Student: The target is a stress responsive protein from Planctomycetota: MSEKSVAHMVFFTLKEPSAVAIEKLVNSCQQHLTDHAGVTHFSVGPRGEEFTRPVNNQTYHAGLHVVFENKQAHDEYQVHPRHLAFIEENKASWEKVEIFDSYV

The starting binder is a nanobody, numbered sequentially along its chain: QVQLVESGGGLVQAGGSLRLSCAASGATSIIKTTTWFRQAPGKEREFVAAVDRSGSSTTYLPSVKGRFTISRDNAKNTVYLQMSSLKPEDTAVYYCGGYTPGGDGYLGLPSYWGQGTQVTVSS

Here is the predicted structure of the unmutated complex.
């Protein structure tokens, strides 16, 4: 039986959101969080402000989507030095970080 | 279980050098990344450097890049922080931290911490 992939979805809410602050966060994700072993999909960008149905969460400012080939790849990413540097560089700017991990 | 013990701290004049050691014991194979943090009086604990288990992936706090080098000796289960060109603002208690895959170090906090070693840089 093949191992299931992990879809790792992360939504950032910034303390002081601005277009510049959101762009800085997105660029930091691209700098630190790309090129990890076992990643099959990577994307990051600002919240799409035009998506305003009541069921849409409209409180976050940027979304990060990473798919890992298996749980081991996800777990190794979480403790990788570049991932730790990303957290340290950005954590003072975060009001909230919401994480959703699903098998796919 | 893993225990981490820091050593090598002390008093040094500005411009001087120190090498800190973080010796790991116990089930050390579960530690995939080791970090150094520091905490100056009245300040929050701050990331300094990280190294993965292979020793090939490293990152540094920008203010120490080029002055500090993190490395590891897997035969001794020890991670080092070579500090050079020390400045009074580097004065702090230095802690090593260990990260395990599948551990739940909230927002990048280590699963295991040492007790710390004091570094004091005088002018």
């Amino acid at each position: 039986m093949s191992e299931k992939s992990v879809a790792h979805m992360v939504f950032f809410t910034l303390k002081e959101p601005s277009a510049v602050a959101i762009e800085k966060l997105v660029n930091s994700c691209q700098q630190h969080l790309t090129d990890h072993a076992g990643v099959t999909h990577f994307s990051v960008g600002p919240r799409g402000e035009e998506f305003t149905r009541p069921v849409n969460n409209q409180t976050y400012h940027a979304g990060l989507h990473v798919v890992f080939e298996n749980k081991q790849a996800h777990d190794e990413y979480q403790v990788h030095p570049r991932h730790l540097a990303f957290i340290e560089e950005n954590k003072a700017s975060w009001e909230k970080v919401e994480i959703f991990d699903s098998y796919v | 279980q893993v225990q981490l013990v820091e050593s090598g701290g002390g008093l040094v004049q500005a411009g001087g050098s120190l090498r800190l050691s973080c010796a790991a014991s116990g089930a050390t194979s579960i530690i995939k990344t080791t970090t150094w943090f520091r905490q100056a009086p009245g300040k929050e604990r701050e990331f300094v450097a990280a190294v993965d288990r292979s020793g090939s992936s490293t990152t540094y706090l920008p203010s120490v890049k080029g002055r500090f080098t993190i490395s590891r000796d897997n035969a001794k289960n020890t991670v080092y922080l070579q500090m050079s060109s020390l400045k009074p603002e580097d004065t702090a208690v230095y802690y090593c931290g260990g990260y395990t895959p599948g551990g739940d170090g909230y927002l990048g906090l280590p699963s295991y911490w040492g007790q710390g070693t004091q570094v004091t840089v005088s002018s």

Where does it sit?

Tutor: Mostly along the target's helical stretch from Asp75 to Glu88. The binder's Thr33, Ala50, Asp52 and Thr59 surround target Pro81, while binder Phe47 meets Glu88. CDR3, the third binding loop, reaches target Asp75, Val79, Leu84 and Trp94. All structures and outcomes here are computed, not measured.

Student: What about editing the binder's Thr35 to Tyr and Ser57 to Asn?

Tutor: Thr35 grazes target Leu84, and Ser57 grazes His80 and Pro81. The candidate ranks far lower, with no reliable placement. Tyrosine may be too bulky here.

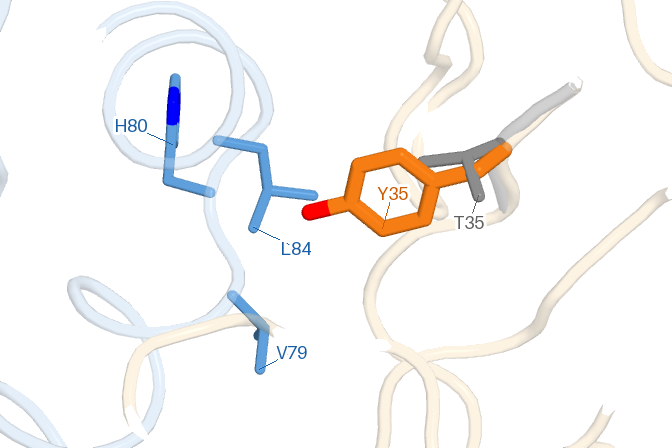
Thr35 to Tyr, overlaid on the earlier pose near target Val79, His80 and Leu84, with the old side chain gray, the new orange and target residues blue. Throughout, dashed lines are the polar contacts of just the one model drawn; the description keeps to bonds found in a majority of the models.

Student: Thr33 to Gly and Ala50 to Phe?

Tutor: Both rest against target Pro81, and Thr33 hydrogen-bonds to the backbone of Val79. Predicted binding is greatly reduced, and the pose is uncertain. Losing that bond or crowding the proline could be responsible.

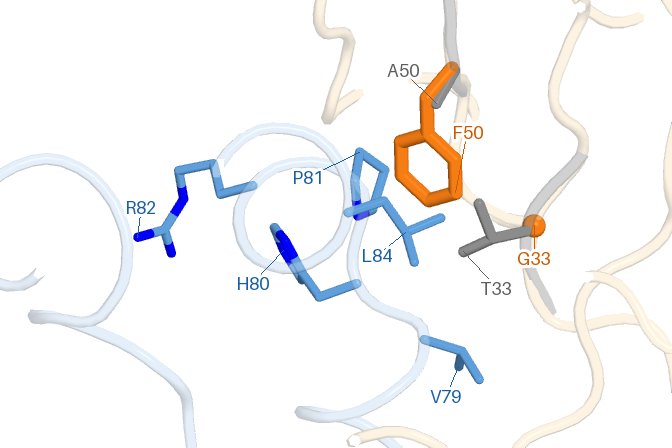
Thr33 to Gly and Ala50 to Phe, overlaid on the earlier pose around target Val79 and Pro81.

Student: Thr33 to Leu and Pro101 to Trp?

Tutor: Thr33 holds that backbone bond, and Pro101 lies against target Asp75. This is a poorer predicted binder, without a dependable pose. Leucine lacks the bonding hydroxyl, though either edit could matter.

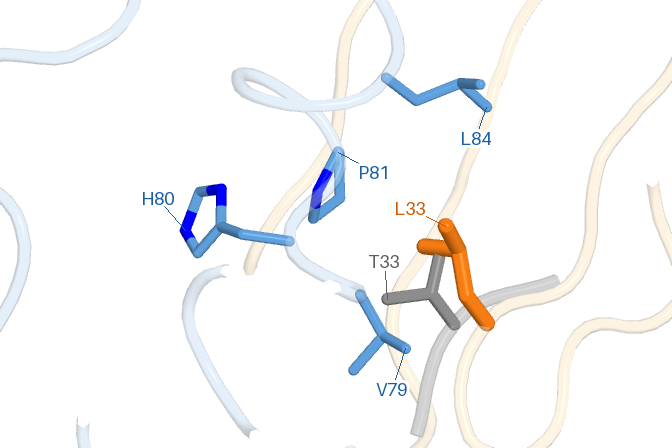
Thr33 to Leu beside target Val79 and Pro81.

Student: Ser57 to Tyr and Thr59 to His?

Tutor: Ser57 skims target His80 and Pro81, while Thr59 contacts Pro81 and Ala85. Predicted binding is essentially unchanged, so the start remains the working design. Tyr57 leans on His80 and Pro81, but His59 keeps only Ala85, perhaps an even trade.

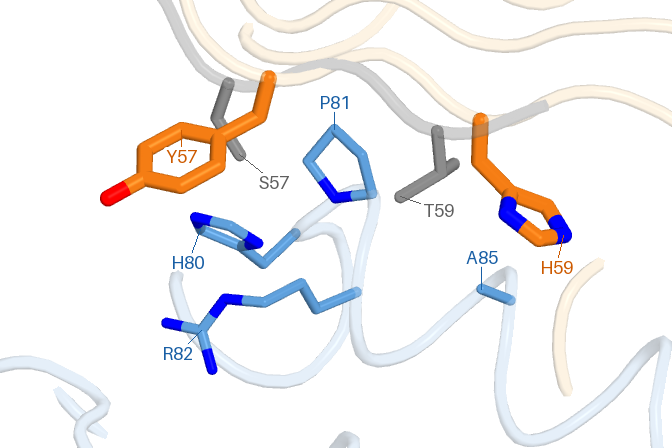
Ser57 to Tyr and Thr59 to His near target His80, Pro81 and Ala85.

Student: Gly105 to Ala and Tyr106 to Trp?

Tutor: Neither CDR3 residue has a consistent target contact. The candidate ranks higher and becomes the working design. The pose shifts, and Trp106 nestles among target Val10, Phe12, His83, Phe86, Ile87, Trp94, Val97 and Ile99, hydrogen-bonding to Gln78. Its broad indole ring probably suits this largely hydrophobic pocket while offering an NH to a polar partner. Ala105 touches only lightly, but may help shape the loop.

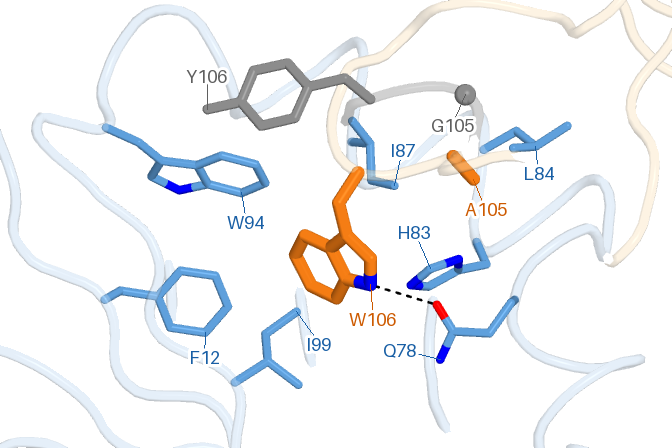
Gly105 to Ala and Tyr106 to Trp near target Phe12, Gln78 and Trp94, with the old binder overlaid on the new pose.

Student: Ala50 to Gly and Ser57 to Gly?

Tutor: Both now contact target Pro81, and Ser57 hydrogen-bonds to His80. This scores below the working design. The glycines only brush Pro81, suggesting that they leave too little surface against its ring.

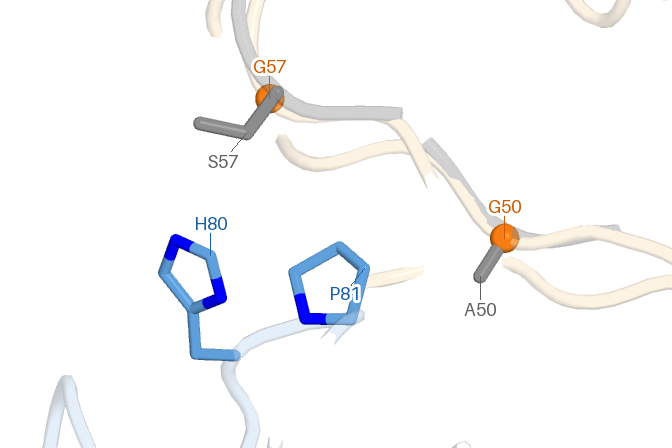
Ala50 to Gly and Ser57 to Gly beside target His80 and Pro81.

Student: Lys32 to Ala and Arg53 to Ser?

Tutor: Lys32 lies against target Val79, while Arg53 has no regular partner. Predicted binding is improved, and both edits join the working design. Ala32 only grazes Val79, Ser53 stays free, and a few packing contacts elsewhere disappear. However, binder Gly102 gains a backbone-to-backbone hydrogen bond with target Asp75. Removing long, positive side chains may let CDR3 settle, but the local contacts don't explain the gain.

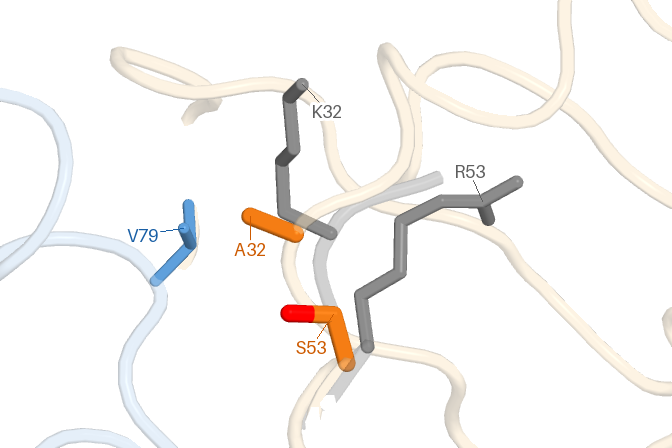
Lys32 to Ala and Arg53 to Ser, with target Val79.

Student: Thr33 to Ile and Thr59 to Ser?

Tutor: Both threonines touch target Pro81, with Thr33 bonded to Val79 and Thr59 reaching Ala85. The calculation strongly disfavors this pair. Ile33 contacts Val79, His80, Pro81 and Leu84, and Ser59 bonds to the Pro81 backbone, but the bonds to Val79 and Asp75 are gone. Extra packing apparently cannot replace them.

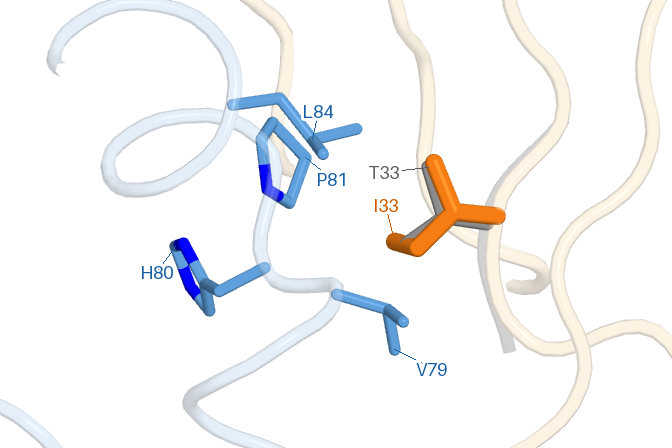
Thr33 to Ile among target Val79, His80, Pro81 and Leu84.

Student: Thr100 to Leu and Pro101 to Glu?

Tutor: Thr100 skims target Val79, and Pro101 rests on Asp75. The result ranks much lower. Leu100 adds little, while Glu101 bonds to target Gln72 but sits near negatively charged Glu76. Repulsion may unsettle the loop, which loses its bond to Asp75.

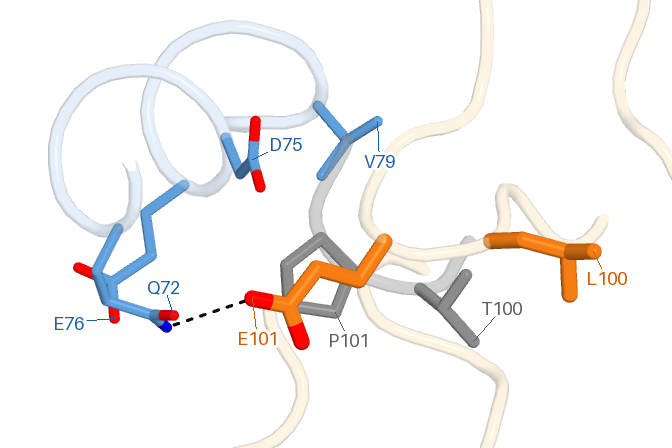
Thr100 to Leu and Pro101 to Glu near target Gln72, Glu76 and Val79.

Student: Ser56 to Arg and Pro101 to Leu?

Tutor: Ser56 has no lasting contact, while Pro101 has target Asp75. Predicted binding is reduced. Arg56 finds no partner, and although Leu101 touches Asp75 and Glu76, binder Gly102 loses its bond. Proline's rigidity may help position that neighboring backbone.

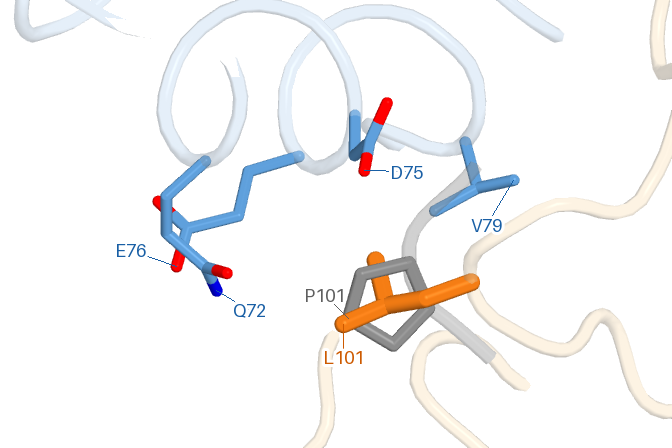
Pro101 to Leu beside target Asp75 and Glu76.

Student: Pro101 to Leu with Gly102 to Pro?

Tutor: Both original residues engage target Asp75, one by packing and one through its backbone. This candidate ranks lower. Leu101 again meets Asp75 and Glu76, but Pro102 merely brushes Asp75. Proline has no backbone NH to donate, which may contribute.

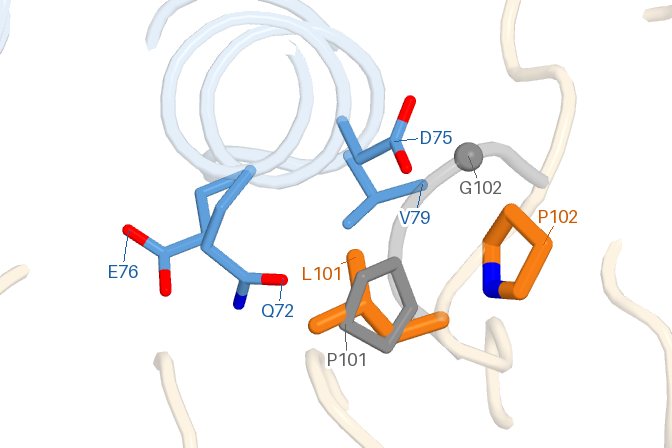
Pro101 to Leu and Gly102 to Pro near target Asp75 and Glu76.

Student: Thr33 to Tyr and Thr59 to Trp?

Tutor: These threonines flank target Pro81. The candidate is a far poorer predicted binder and cannot be placed with confidence. Two large rings probably overfill the space.

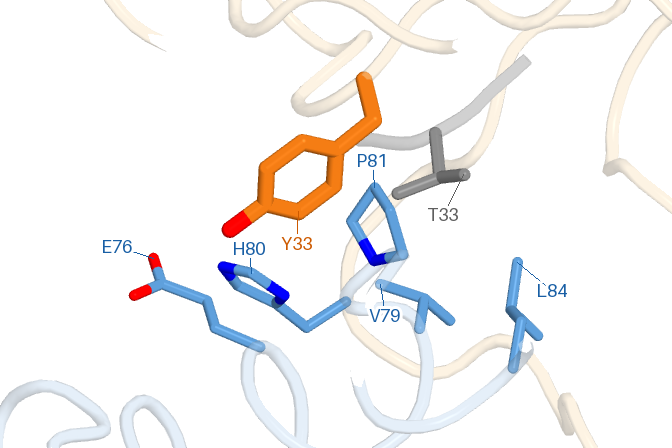
Thr33 to Tyr near target Val79 and Pro81.

Student: Ala105 back to Gly and Trp106 back to Tyr?

Tutor: Ala105 sits lightly at the target pocket's rim, and Trp106 fills it. The reversal scores below the working design. Tyr106 only grazes target Val97, and the Asp75 bond disappears, supporting the value of an occupied pocket.

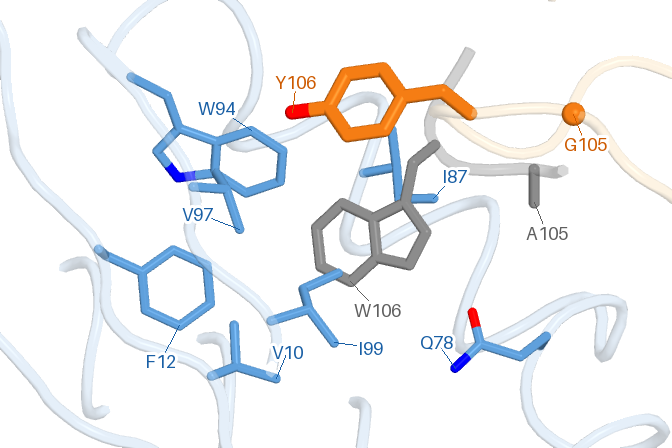
Ala105 to Gly and Trp106 to Tyr near target Phe12, Trp94 and Val97.

Student: Ser57 to Arg and Tyr99 to Phe?

Tutor: Ser57 skims target His80, Pro81 and Arg82, while Tyr99 covers Val79 and Leu84. Predicted binding is sharply reduced. Arg57 meets His80, Phe99 keeps only Leu84, and CDR3 loses its hold on Asp75. Positive charge near target Arg82 might add to the cost.

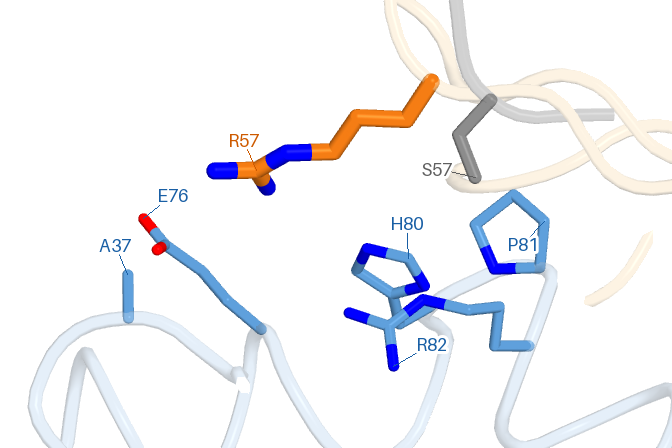
Ser57 to Arg near target His80, Pro81 and Arg82.

Student: And Ser57 to His with Tyr99 to Phe?

Tutor: From the same initial contacts, this ranks lower than the working design, though less severely. His57 contacts target His80 and Pro81, and Phe99 retains Val79 and Leu84, yet the Asp75 bond is lost. Arginine thus seems less suitable than histidine at binder position 57, and Tyr99's hydroxyl may matter too.

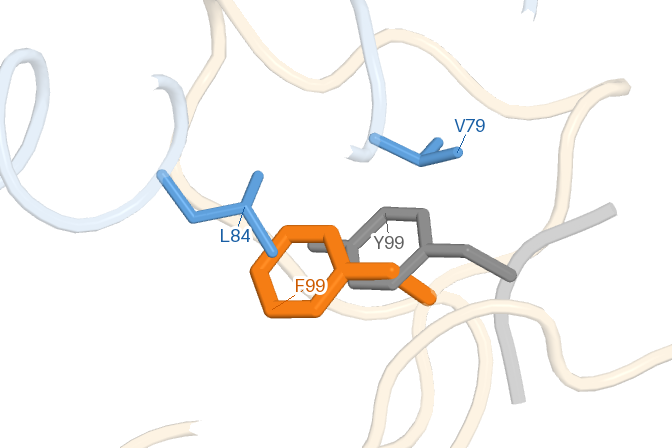
Tyr99 to Phe beside target Val79 and Leu84.

Student: Tyr99 to His and Gly102 to Ser?

Tutor: Tyr99 spans target Val79 and Leu84, and Gly102 bonds to Asp75. This scores far below the working design. His99 keeps only Leu84, and Ser102 has no stable contact. A smaller, more polar ring may cover the hydrophobic patch poorly, and the loop may need glycine's flexibility.

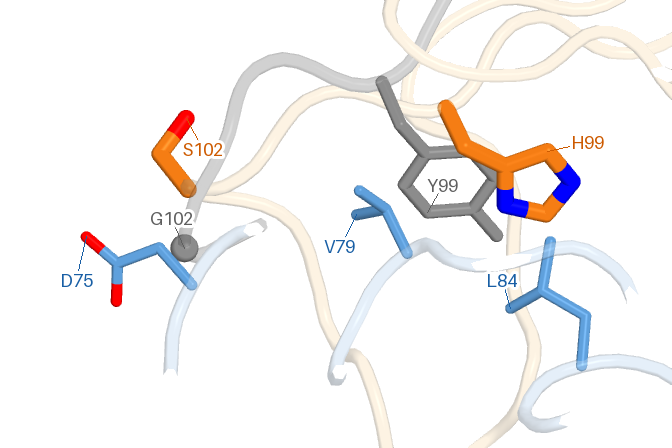
Tyr99 to His and Gly102 to Ser near target Asp75, Val79 and Leu84.

Student: Val51 to Trp and Trp106 to Asn?

Tutor: Val51 grazes target Pro81, while Trp106 occupies the pocket. The candidate is heavily disfavored by the calculation. The pose shifts, Trp51 still only grazes Pro81, and Asn106 makes no persistent contact. Asparagine is probably too short and polar for the pocket, though Trp51 could also disturb the binder.

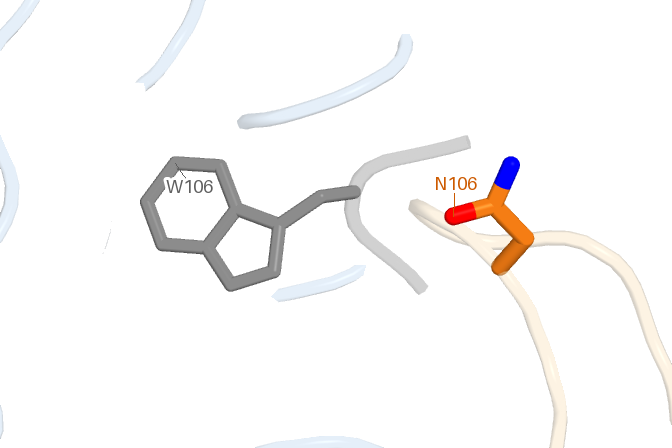
Trp106 to Asn, with the old binder overlaid on the new pose and no target residue close enough to draw.

Student: Ala50 to Val and Pro101 to Arg?

Tutor: Ala50 now lightly touches target Pro81 and Leu84, and Pro101 rests on Asp75. This ranks far lower. Val50 contacts Pro81 and Arg101 forms a salt bridge with target Glu76, but binder Tyr99 loses Val79 and the Asp75 bond breaks. Pairing charges apparently does not make up for a disturbed loop.

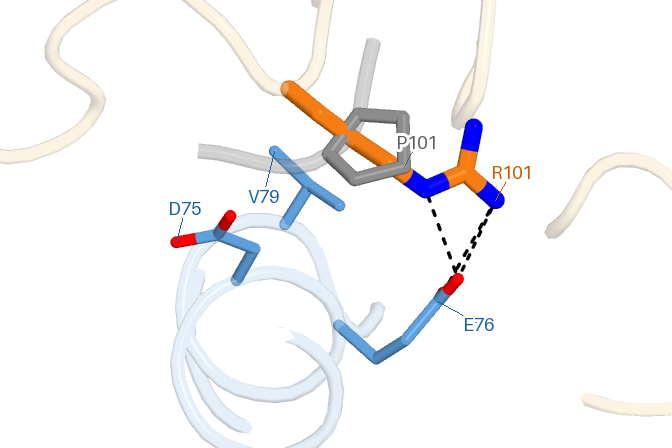
Pro101 to Arg near target Asp75 and Glu76.

Student: Which design is best overall?

Tutor: The one carrying Lys32 to Ala, Arg53 to Ser, Gly105 to Ala and Tyr106 to Trp. It is a far better predicted binder than the start, with a moderately confident interface: QVQLVESGGGLVQAGGSLRLSCAASGATSIIATTTWFRQAPGKEREFVAAVDSSGSSTTYLPSVKGRFTISRDNAKNTVYLQMSSLKPEDTAVYYCGGYTPGGDAWLGLPSYWGQGTQVTVSS

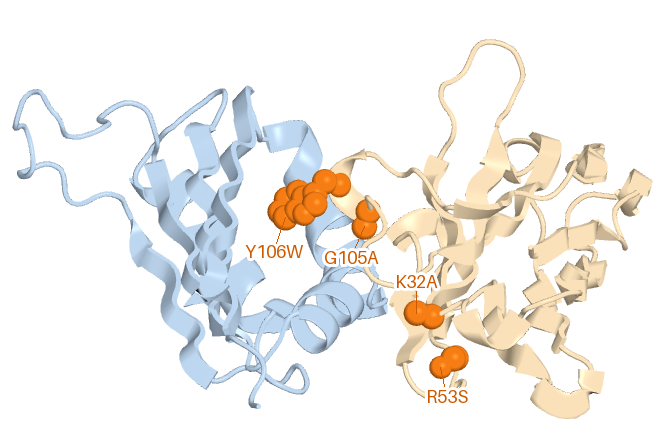
The final complex, with the target pale blue, the binder pale orange and side chains that differ from the start as orange spheres.

Student: What does this target want from a binder?

Tutor: The predictions favor tryptophan at binder position 106, filling the hydrophobic pocket and bonding to target Gln78, with Ala105 alongside. They favor compact residues around target Pro81, especially binder Thr33 with its bond to Val79, supported by Ala50 and Thr59. In CDR3, they favor Tyr99 over target Val79 and Leu84, and Pro101 and Gly102 against target Asp75. Small residues at binder positions 32 and 53 are favored together.

Because the edits come in pairs, single-position preferences remain inferences. Still, the predictions argue against emptying the pocket, replacing binder Thr33, or putting bulky or charged residues at binder position 101, even when they add contacts.